# Mutations in a minibinder against a Kibdelosporangium DUF4287 protein

Target, a DUF4287 domain-containing protein or one domain of it: MNKQVKRTSVDAVRTATGRDWDEWNAELDAWGATGHSHKEIVAWLMDERGVGSWWAQSITVAYEQARGLRSPGSGRDGLFTISVSKTVDVPVDELFKAFMQTAGEALRERTSQPGRSARFDWEDGRTRVNVGFDAKGPGKSVVAVAHERLESPEEAERMKAMWRERLATLKAHIAP

Starting binder: DDDDDDEFLGSRAMQRFMLDLMRYELGLGSVSDDDLREMYAELKPSLRRKIKRGMDVEDAAYEVVERLRREFLQ

Backbone model:
Amino acid sequence: MNKQVKRTSVDAVRTATGRDWDEWNAELDAWGATGHSHKEIVAWLMDERGVGSWWAQSITVAYEQARGLRSPGSGRDGLFTISVSKTVDVPVDELFKAFMQTAGEALRERTSQPGRSARFDWEDGRTRVNVGFDAKGPGKSVVAVAHERLESPEEAERMKAMWRERLATLKAHIAP
Amino acid sequence: DDDDDDEFLGSRAMQRFMLDLMRYELGLGSVSDDDLREMYAELKPSLRRKIKRGMDVEDAAYEVVERLRREFLQ
């Protein structure tokens, strides 16, 4: 099966590793890779076949995709989690307070640990939001939002875009 | 400021973000968190270089992950 994008990719992997994607997939099959973890496959490529680490990761992911080792819908239970982060030039306690003050009615708090994390039900509770906070220094911090149990790629992309905009707005309001 | 990037990339929030990002963008829903942590460790040098050049942290993360994704498109 020949495709323009696949042909270009085949040239790159062959140049870097001596084999194309189909050849790597066949070697991994012969070794029994479907019975091994991602880490074990990467290690085998590096240790037993001399593949550099970047290409070993790439070949492993491609193999997993080709052999159906990927979960349908990008999650264990077929549901999606998206993650968005934003670094803000304020201390972590200030970022946490500002997030919580602007959380709104769509985020119904289940638990929180000041300056560290918060867990919410989103709207009717079908989906969940987990938020982490870390200091990157005394005047710089990060917030990371994971929105879980999304049911489709379309919903996942919408929520990713919404959270990116929401965190950018938060940063603009509190950053000096 | 450059040495703070290594500590930051090891932070809990950053690790969780990267694991979730890789799982979603690469379709690795069945890959364990431990395996994804090993994958993140292999990607950190590229991420660190982009941040040192002044790229926004989230943009750098997407660029590194998207490079892997492009290699697997048909």
């Amino acid at each position: 099966m020949n495709k323009q994008v696949k042909r270009t990719s085949v040239d790159a992997v062959r140049t870097a590793t001596g084999r194309d994607w189909d050849e790597w997939n066949a070697e991994l099959d012969a070794w029994g890779a479907t019975g091994h973890s991602h880490k074990e496959i990467v290690a085998w490529l590096m240790d037993e076949r001399g593949v550099g680490s970047w290409w070993a990761q790439s070949i492993t992911v491609a193999y997993e995709q080709a052999r159906g080792l990927r979960s349908p819908g990008s999650g264990r239970d077929g549901l999606f989690t998206i993650s968005v982060s934003k670094t803000v030039d304020v201390p972590v306690d200030e970022l946490f307070k500002a997030f919580m003050q602007t959380a709104g009615e769509a985020l119904r708090e289940r638990t929180s640990q000041p300056g560290r994390s918060a867990r919410f039900d989103w709207e009717d509770g079908r989906t969940r939001v987990n938020v982490g906070f870390d200091a990157k220094g005394p005047g710089k911090s990060v917030v990371a939002v994971a929105h879980e149990r999304l049911e489709s790629p379309e919903e996942a992309e919408r929520m990713k875009a919404m959270w990116r905009e929401r965190l950018a707005t938060l940063k603009a309001h509190i950053a000096p | 400021d450059d040495d703070d990037d290594d500590e930051f990339l090891g932070s809990r929030a950053m690790q969780r973000f990267m694991l979730d990002l890789m799982r979603y963008e690469l379709g690795l829903g069945s890959v364990s968190d431990d395996d994804l942590r090993e994958m993140y460790a292999e990607l950190k040098p590229s991420l660190r270089r982009k941040i040192k050049r002044g790229m926004d942290v989230e943009d750098a993360a997407y660029e590194v992950v998207e490079r892997l994704r492009r290699e697997f498109l048909q």

The site spans the target's strands around S83 and D134, a helical face bearing W54, Q57 and V61, and a helix carrying E157, K160 and R164. All structures and binding effects are computational predictions, with no experimental measurement behind them. Residues belong to the binder unless assigned to the target.

## S to H at position 11, R to Q at 23, Y to Q at 62

For the H11/Q23/Q62 variant, predicted binding strength shrinks sharply. No reliable pose emerges. Loop residue S11 originally hydrogen-bonds to target D134, R23 has no stable contact, and Y62 grazes target S83, K160 and R164. Losing the serine bond may matter, but no mutation is isolated.

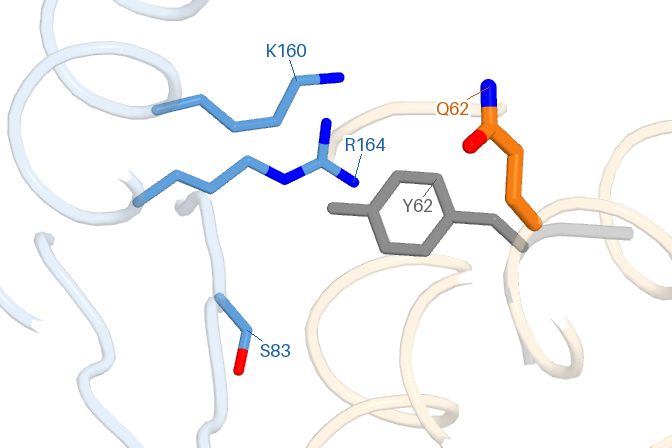
Y to Q at position 62, overlaid on the earlier pose, with the old side chain gray, the new one orange and target S83, K160 and R164 blue. Dashes in these pictures mark polar contacts in a single prediction; the discussion ignores those that don't recur across predictions.

## E to D at position 25

On this prediction, D25 would make binding much weaker. E25, in helix 2, forms a salt bridge with target K160, whereas the variant has no dependable placement. Aspartate keeps the charge but is one carbon shorter, which suggests that reach matters.

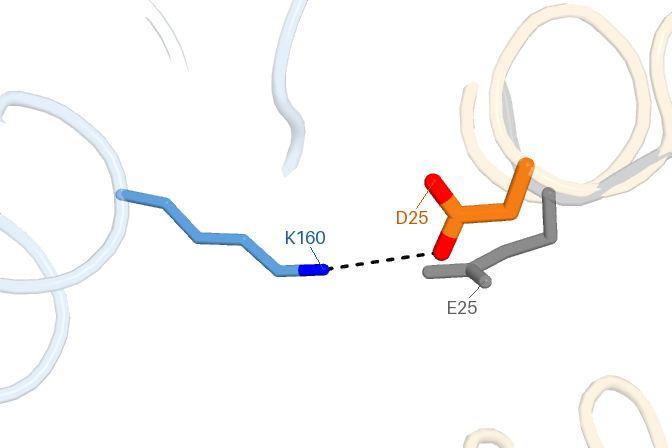
E to D at position 25, with target K160.

## R to P at position 12, L to F at 73

Looking at P12 with F73, the computed verdict is strongly favorable, and this becomes the running best. P12 gives up R12's backbone hydrogen bond to target D134. Near the C-terminus, F73 lies against target W54 and S58, where leucine had no lasting contact, and E42 gains a hydrogen bond to target W54. Aromatic packing plausibly helps, although proline may also stiffen the start of helix 2.

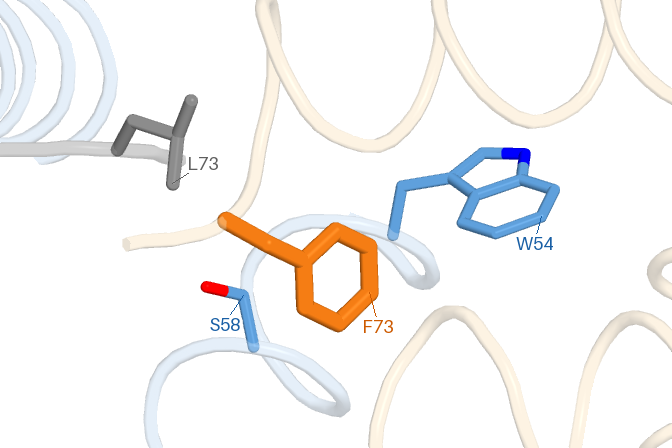
L to F at position 73, with target W54 and S58 and the old binder overlaid on the new pose.

## F to L at position 72

The L72 variant's modelled binding is weaker than that of the running best. At the end of helix 4, F72 rests on target W54 and W55 and makes a backbone hydrogen bond to target S58. Leucine instead meets target S58 and V61, and E42 loses its bonds to target S53 and W54. The tryptophans appear to prefer an aromatic neighbor.

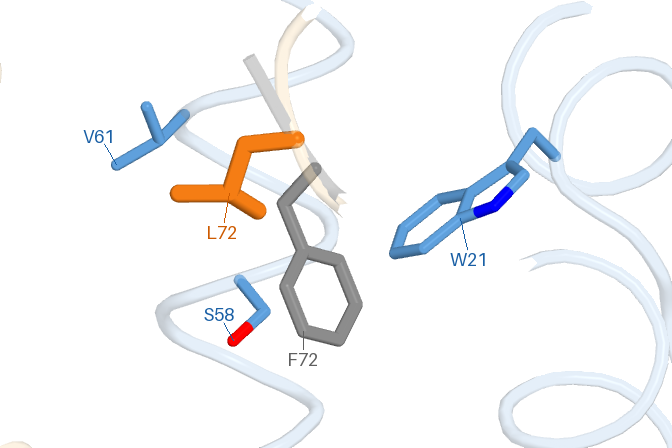
F to L at position 72, with target W21, S58 and V61 and the old binder overlaid on the new pose.

## E to Y at position 58

The Y58 variant is predicted to be a severely impaired binder. E58, in helix 4, sits against target S85 and forms salt bridges with target K86 and R164. With tyrosine, no credible pose is found, perhaps because the ring crowds the target strand.

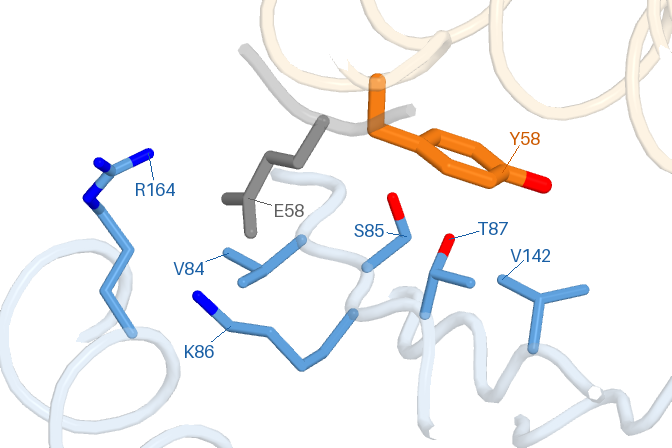
E to Y at position 58, with target V84, S85, K86 and R164.

## F to L at positions 72 and 73

Leucine at both positions yields a looser predicted binder. Both phenylalanines contact target W54, but L72 shifts to target W21 and S58, and L73 to target Q65. M39 and E42 also lose target W54, again suggesting that the rings help seat this region.

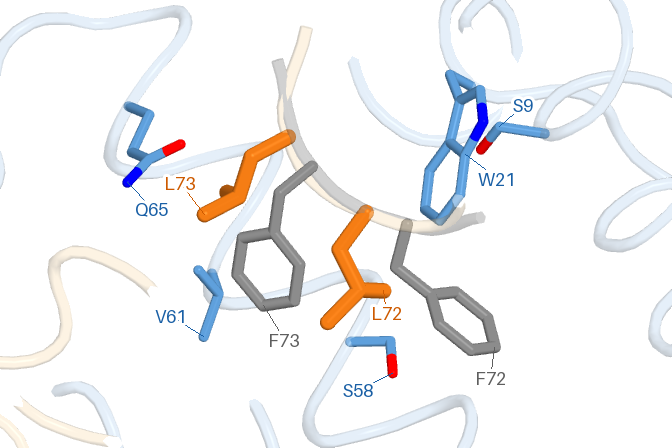
F to L at positions 72 and 73, with target W21, S58 and Q65 and the old binder overlaid on the new pose.

## F to Y at position 17, E to A at 71, Q to V at 74

For the Y17/A71/V74 variant, computed binding strength falls. Y17, in helix 2, retains packing on target S83, V84 and S85 and adds target A144, while exchanging a backbone hydrogen bond to target S83 for a bond to target S85. Position 71 stays peripheral, and V74 meets target K6 and S9. A13, M14 and M39 lose packing, so local gains may be offset elsewhere.

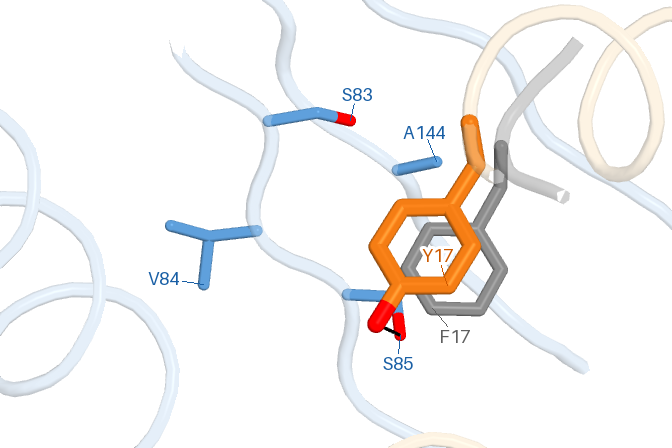
F to Y at position 17, with target S83, V84, S85 and A144.

## L to I at position 21, L to V at 28, E to D at 71

On this prediction, I21, V28 and D71 together would make binding far weaker. Positions 21 and 71 remain marginal contacts, while loop residue V28 sits closer against target V61. S11, A13 and M14 lose packing on the target strands, and E25 approaches the like-charged target E157. The mutated residues' own contacts do not explain so large a drop.

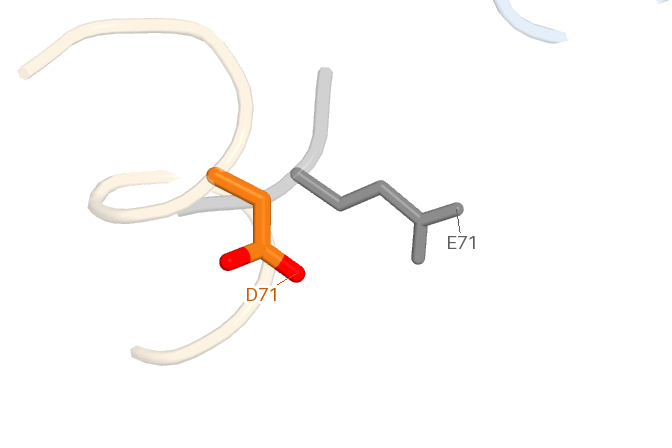
E to D at position 71, with no target residue near enough to draw.

## S to Y at position 11, A to W at 13

Looking at Y11 with W13, the predicted verdict is strongly unfavorable. The model cannot place the binder reliably. S11 and A13 both hydrogen-bond to target D134, the latter through its backbone, and A13 lies against target G132 and F133. So close an approach probably leaves little room for large rings.

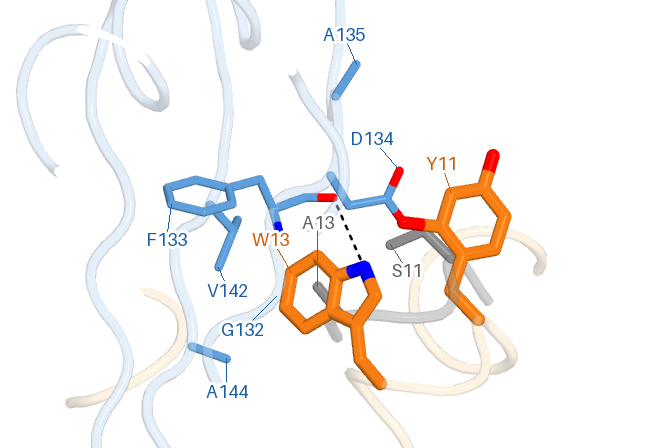
S to Y at position 11 and A to W at 13, with target G132, F133, D134 and A135.

## S to D at position 11, D to S at 56

The D11/S56 variant's computed binding is much weaker than that of the running best. Its pose is unresolved. Loop residue D56 only brushes target K171, whereas D11 replaces a hydrogen-bond donor to target D134 with a like charge. Repulsion is plausible, though position 11 is not tested alone.

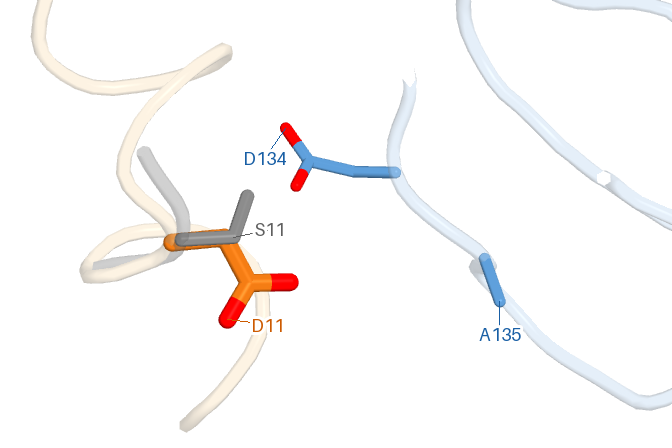
S to D at position 11, with target D134 and A135.

## F to Q at position 17, V to Y at 31, F to M at 72

The Q17/Y31/M72 variant is modelled as a greatly impaired binder. No convincing complex forms. It removes the rings resting on target S83 to S85 and on target W54 and W55, and enlarges a loop residue that contacts target Q57. Any of these changes could contribute.

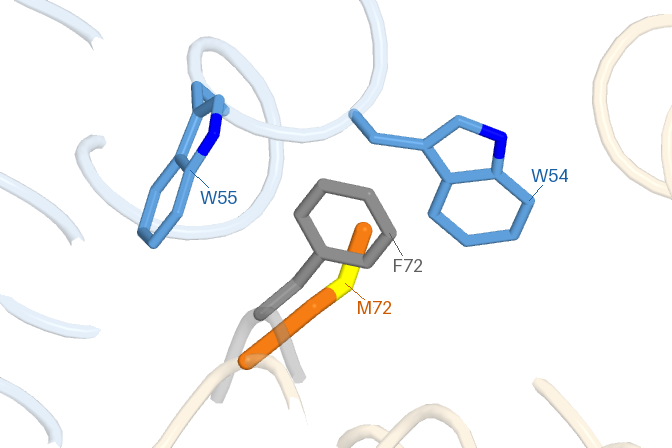
F to M at position 72, overlaid on the earlier pose, with target W54 and W55.

## S to Y at position 30

Y30 yields a tighter predicted binder and becomes the running best. The loop serine hydrogen-bonds to target H38 and E64 and touches target R70. Tyrosine gives up those bonds but spreads across target H38, R70, G75 and R76. Its broad ring probably suits the flat histidine and arginine groups.

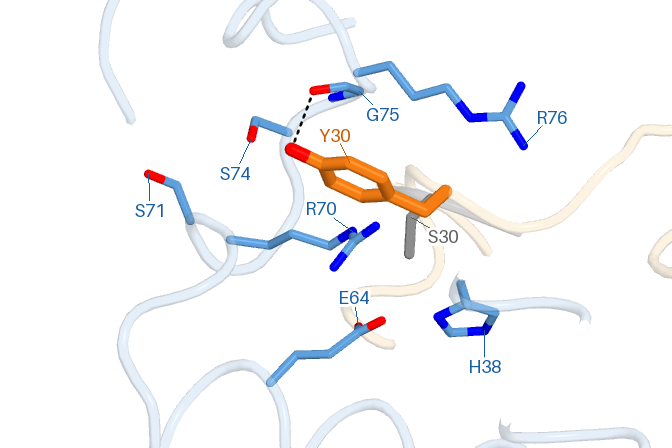
S to Y at position 30, with target H38, R70, G75 and R76.

## K to A at position 50, Y to E at 62, F to L at 72

For the A50/E62/L72 variant, expected binding strength declines. Position 50 has no persistent contact either way. E62 turns a glancing contact into salt bridges with target K160 and R164, but L72 again leaves the target tryptophans, and F17 and L21 lose backbone bonds to target S83. Since L72 is unfavorable alone, it may mask any benefit from E62.

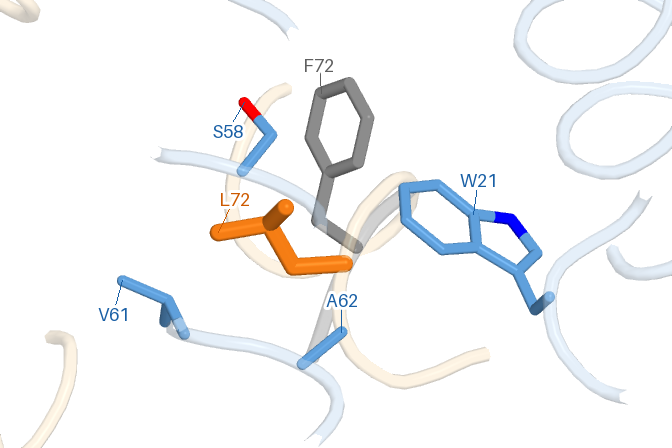
F to L at position 72, with target S58, V61 and A62 and the old binder overlaid on the new pose.

## F to L at position 17, R to Q at 70

On this prediction, L17 with Q70 would weaken binding greatly. The variant finds no trustworthy pose. R70 has no regular target contact, so the likelier cause is leucine covering target S83 to S85 less well than phenylalanine.

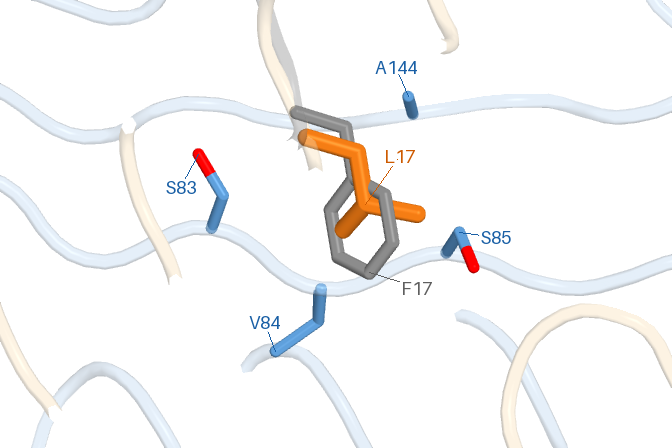
F to L at position 17, with target S83, V84, S85 and A144.

## L to F at position 28, D to T at 35, E to N at 58

Looking at F28, T35 and N58, the computed verdict is favorable, and all three enter the running best. F28 turns light contact into packing on target W54, Q57 and V61, while position 35 stays marginal. N58 trades a salt bridge with target R164 for a hydrogen bond to the backbone of target S85, so charge appears dispensable here. Y62 also gains a bond to the backbone of target S83. Credit cannot be divided among the mutations.

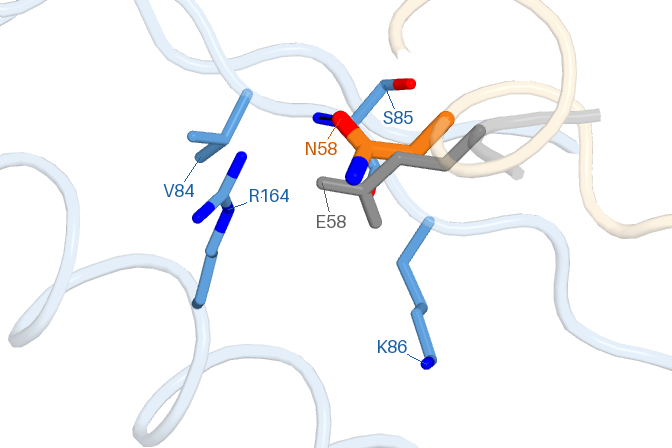
E to N at position 58, with target V84, S85, K86 and R164.

## M to I at position 39

The I39 variant's predicted binding is weaker than that of the running best. M39, in helix 3, spans target W54 and Q57. Isoleucine keeps only the tryptophan contact, although T35 moves against target Q57. The longer, flexible methionine probably fits better.

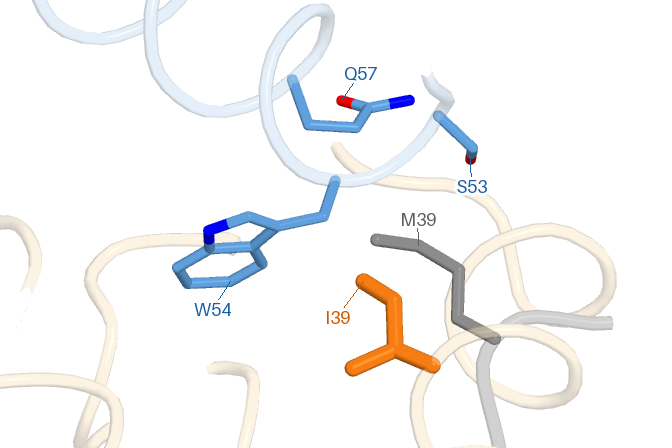
M to I at position 39, with target S53, W54 and Q57.

## D to E at position 4, E to D at 42, V to L at 57

The E4/D42/L57 variant is predicted to be a roughly equivalent binder and is not carried forward. Position 4 stays off the interface, D42 preserves the hydrogen bond to target W54, and L57, like valine, skims target S85, T87 and V142. A13 loses packing on target F133 with little apparent cost.

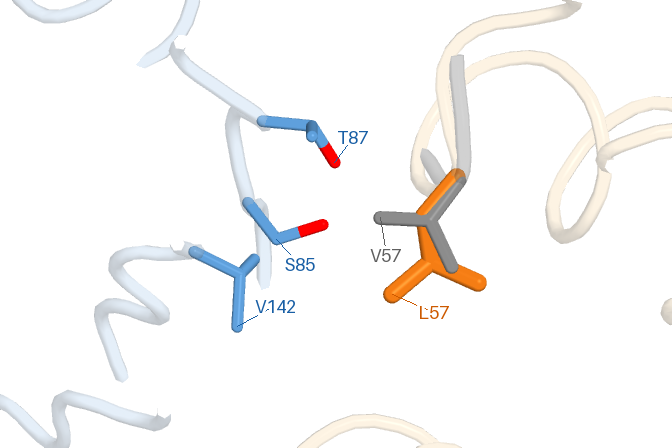
V to L at position 57, with target S85, T87 and V142.

## Final design and target preferences

The best design carries P12, F28, Y30, T35, N58 and F73. Its interface is modelled with confidence, and it is predicted to bind far better than the starting design.

Final binder: DDDDDDEFLGSPAMQRFMLDLMRYELGFGYVSDDTLREMYAELKPSLRRKIKRGMDVNDAAYEVVERLRREFFQ

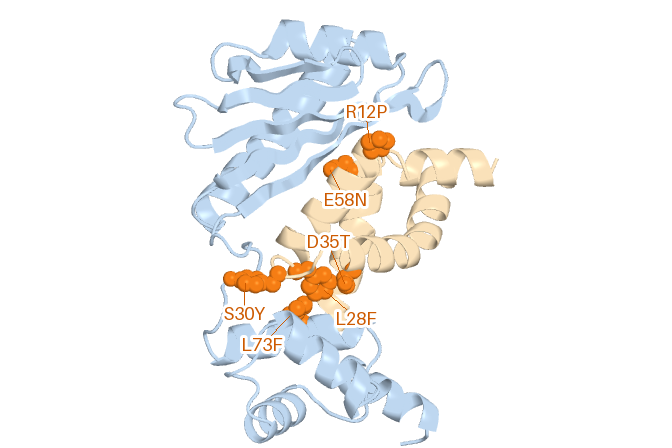
The final complex, with the target pale blue, the binder pale orange and side chains that differ from the start as orange spheres.

The predictions favor aromatic packing on the target's helical face: F28 and F72 against target W54, supported by flexible M39, with F73 ending up on target V61 and A62. They also favor Y30 across target H38 and the loop bearing target R70 and R76.

Along the target strands, they favor small S11 and A13 beside target D134, F17 over target S83 to S85, and a modest polar residue at 58. Position 25 appears to need glutamate's reach to target K160. Evidence is most direct at positions 25, 30, 39, 58 and 72, which are mutated alone.

The predictions argue against shortening E25, placing tyrosine at 58, isoleucine at 39 or leucine at 72. Less certainly, they disfavor bulk at 11 and 13, negative charge at 11, and replacing F17.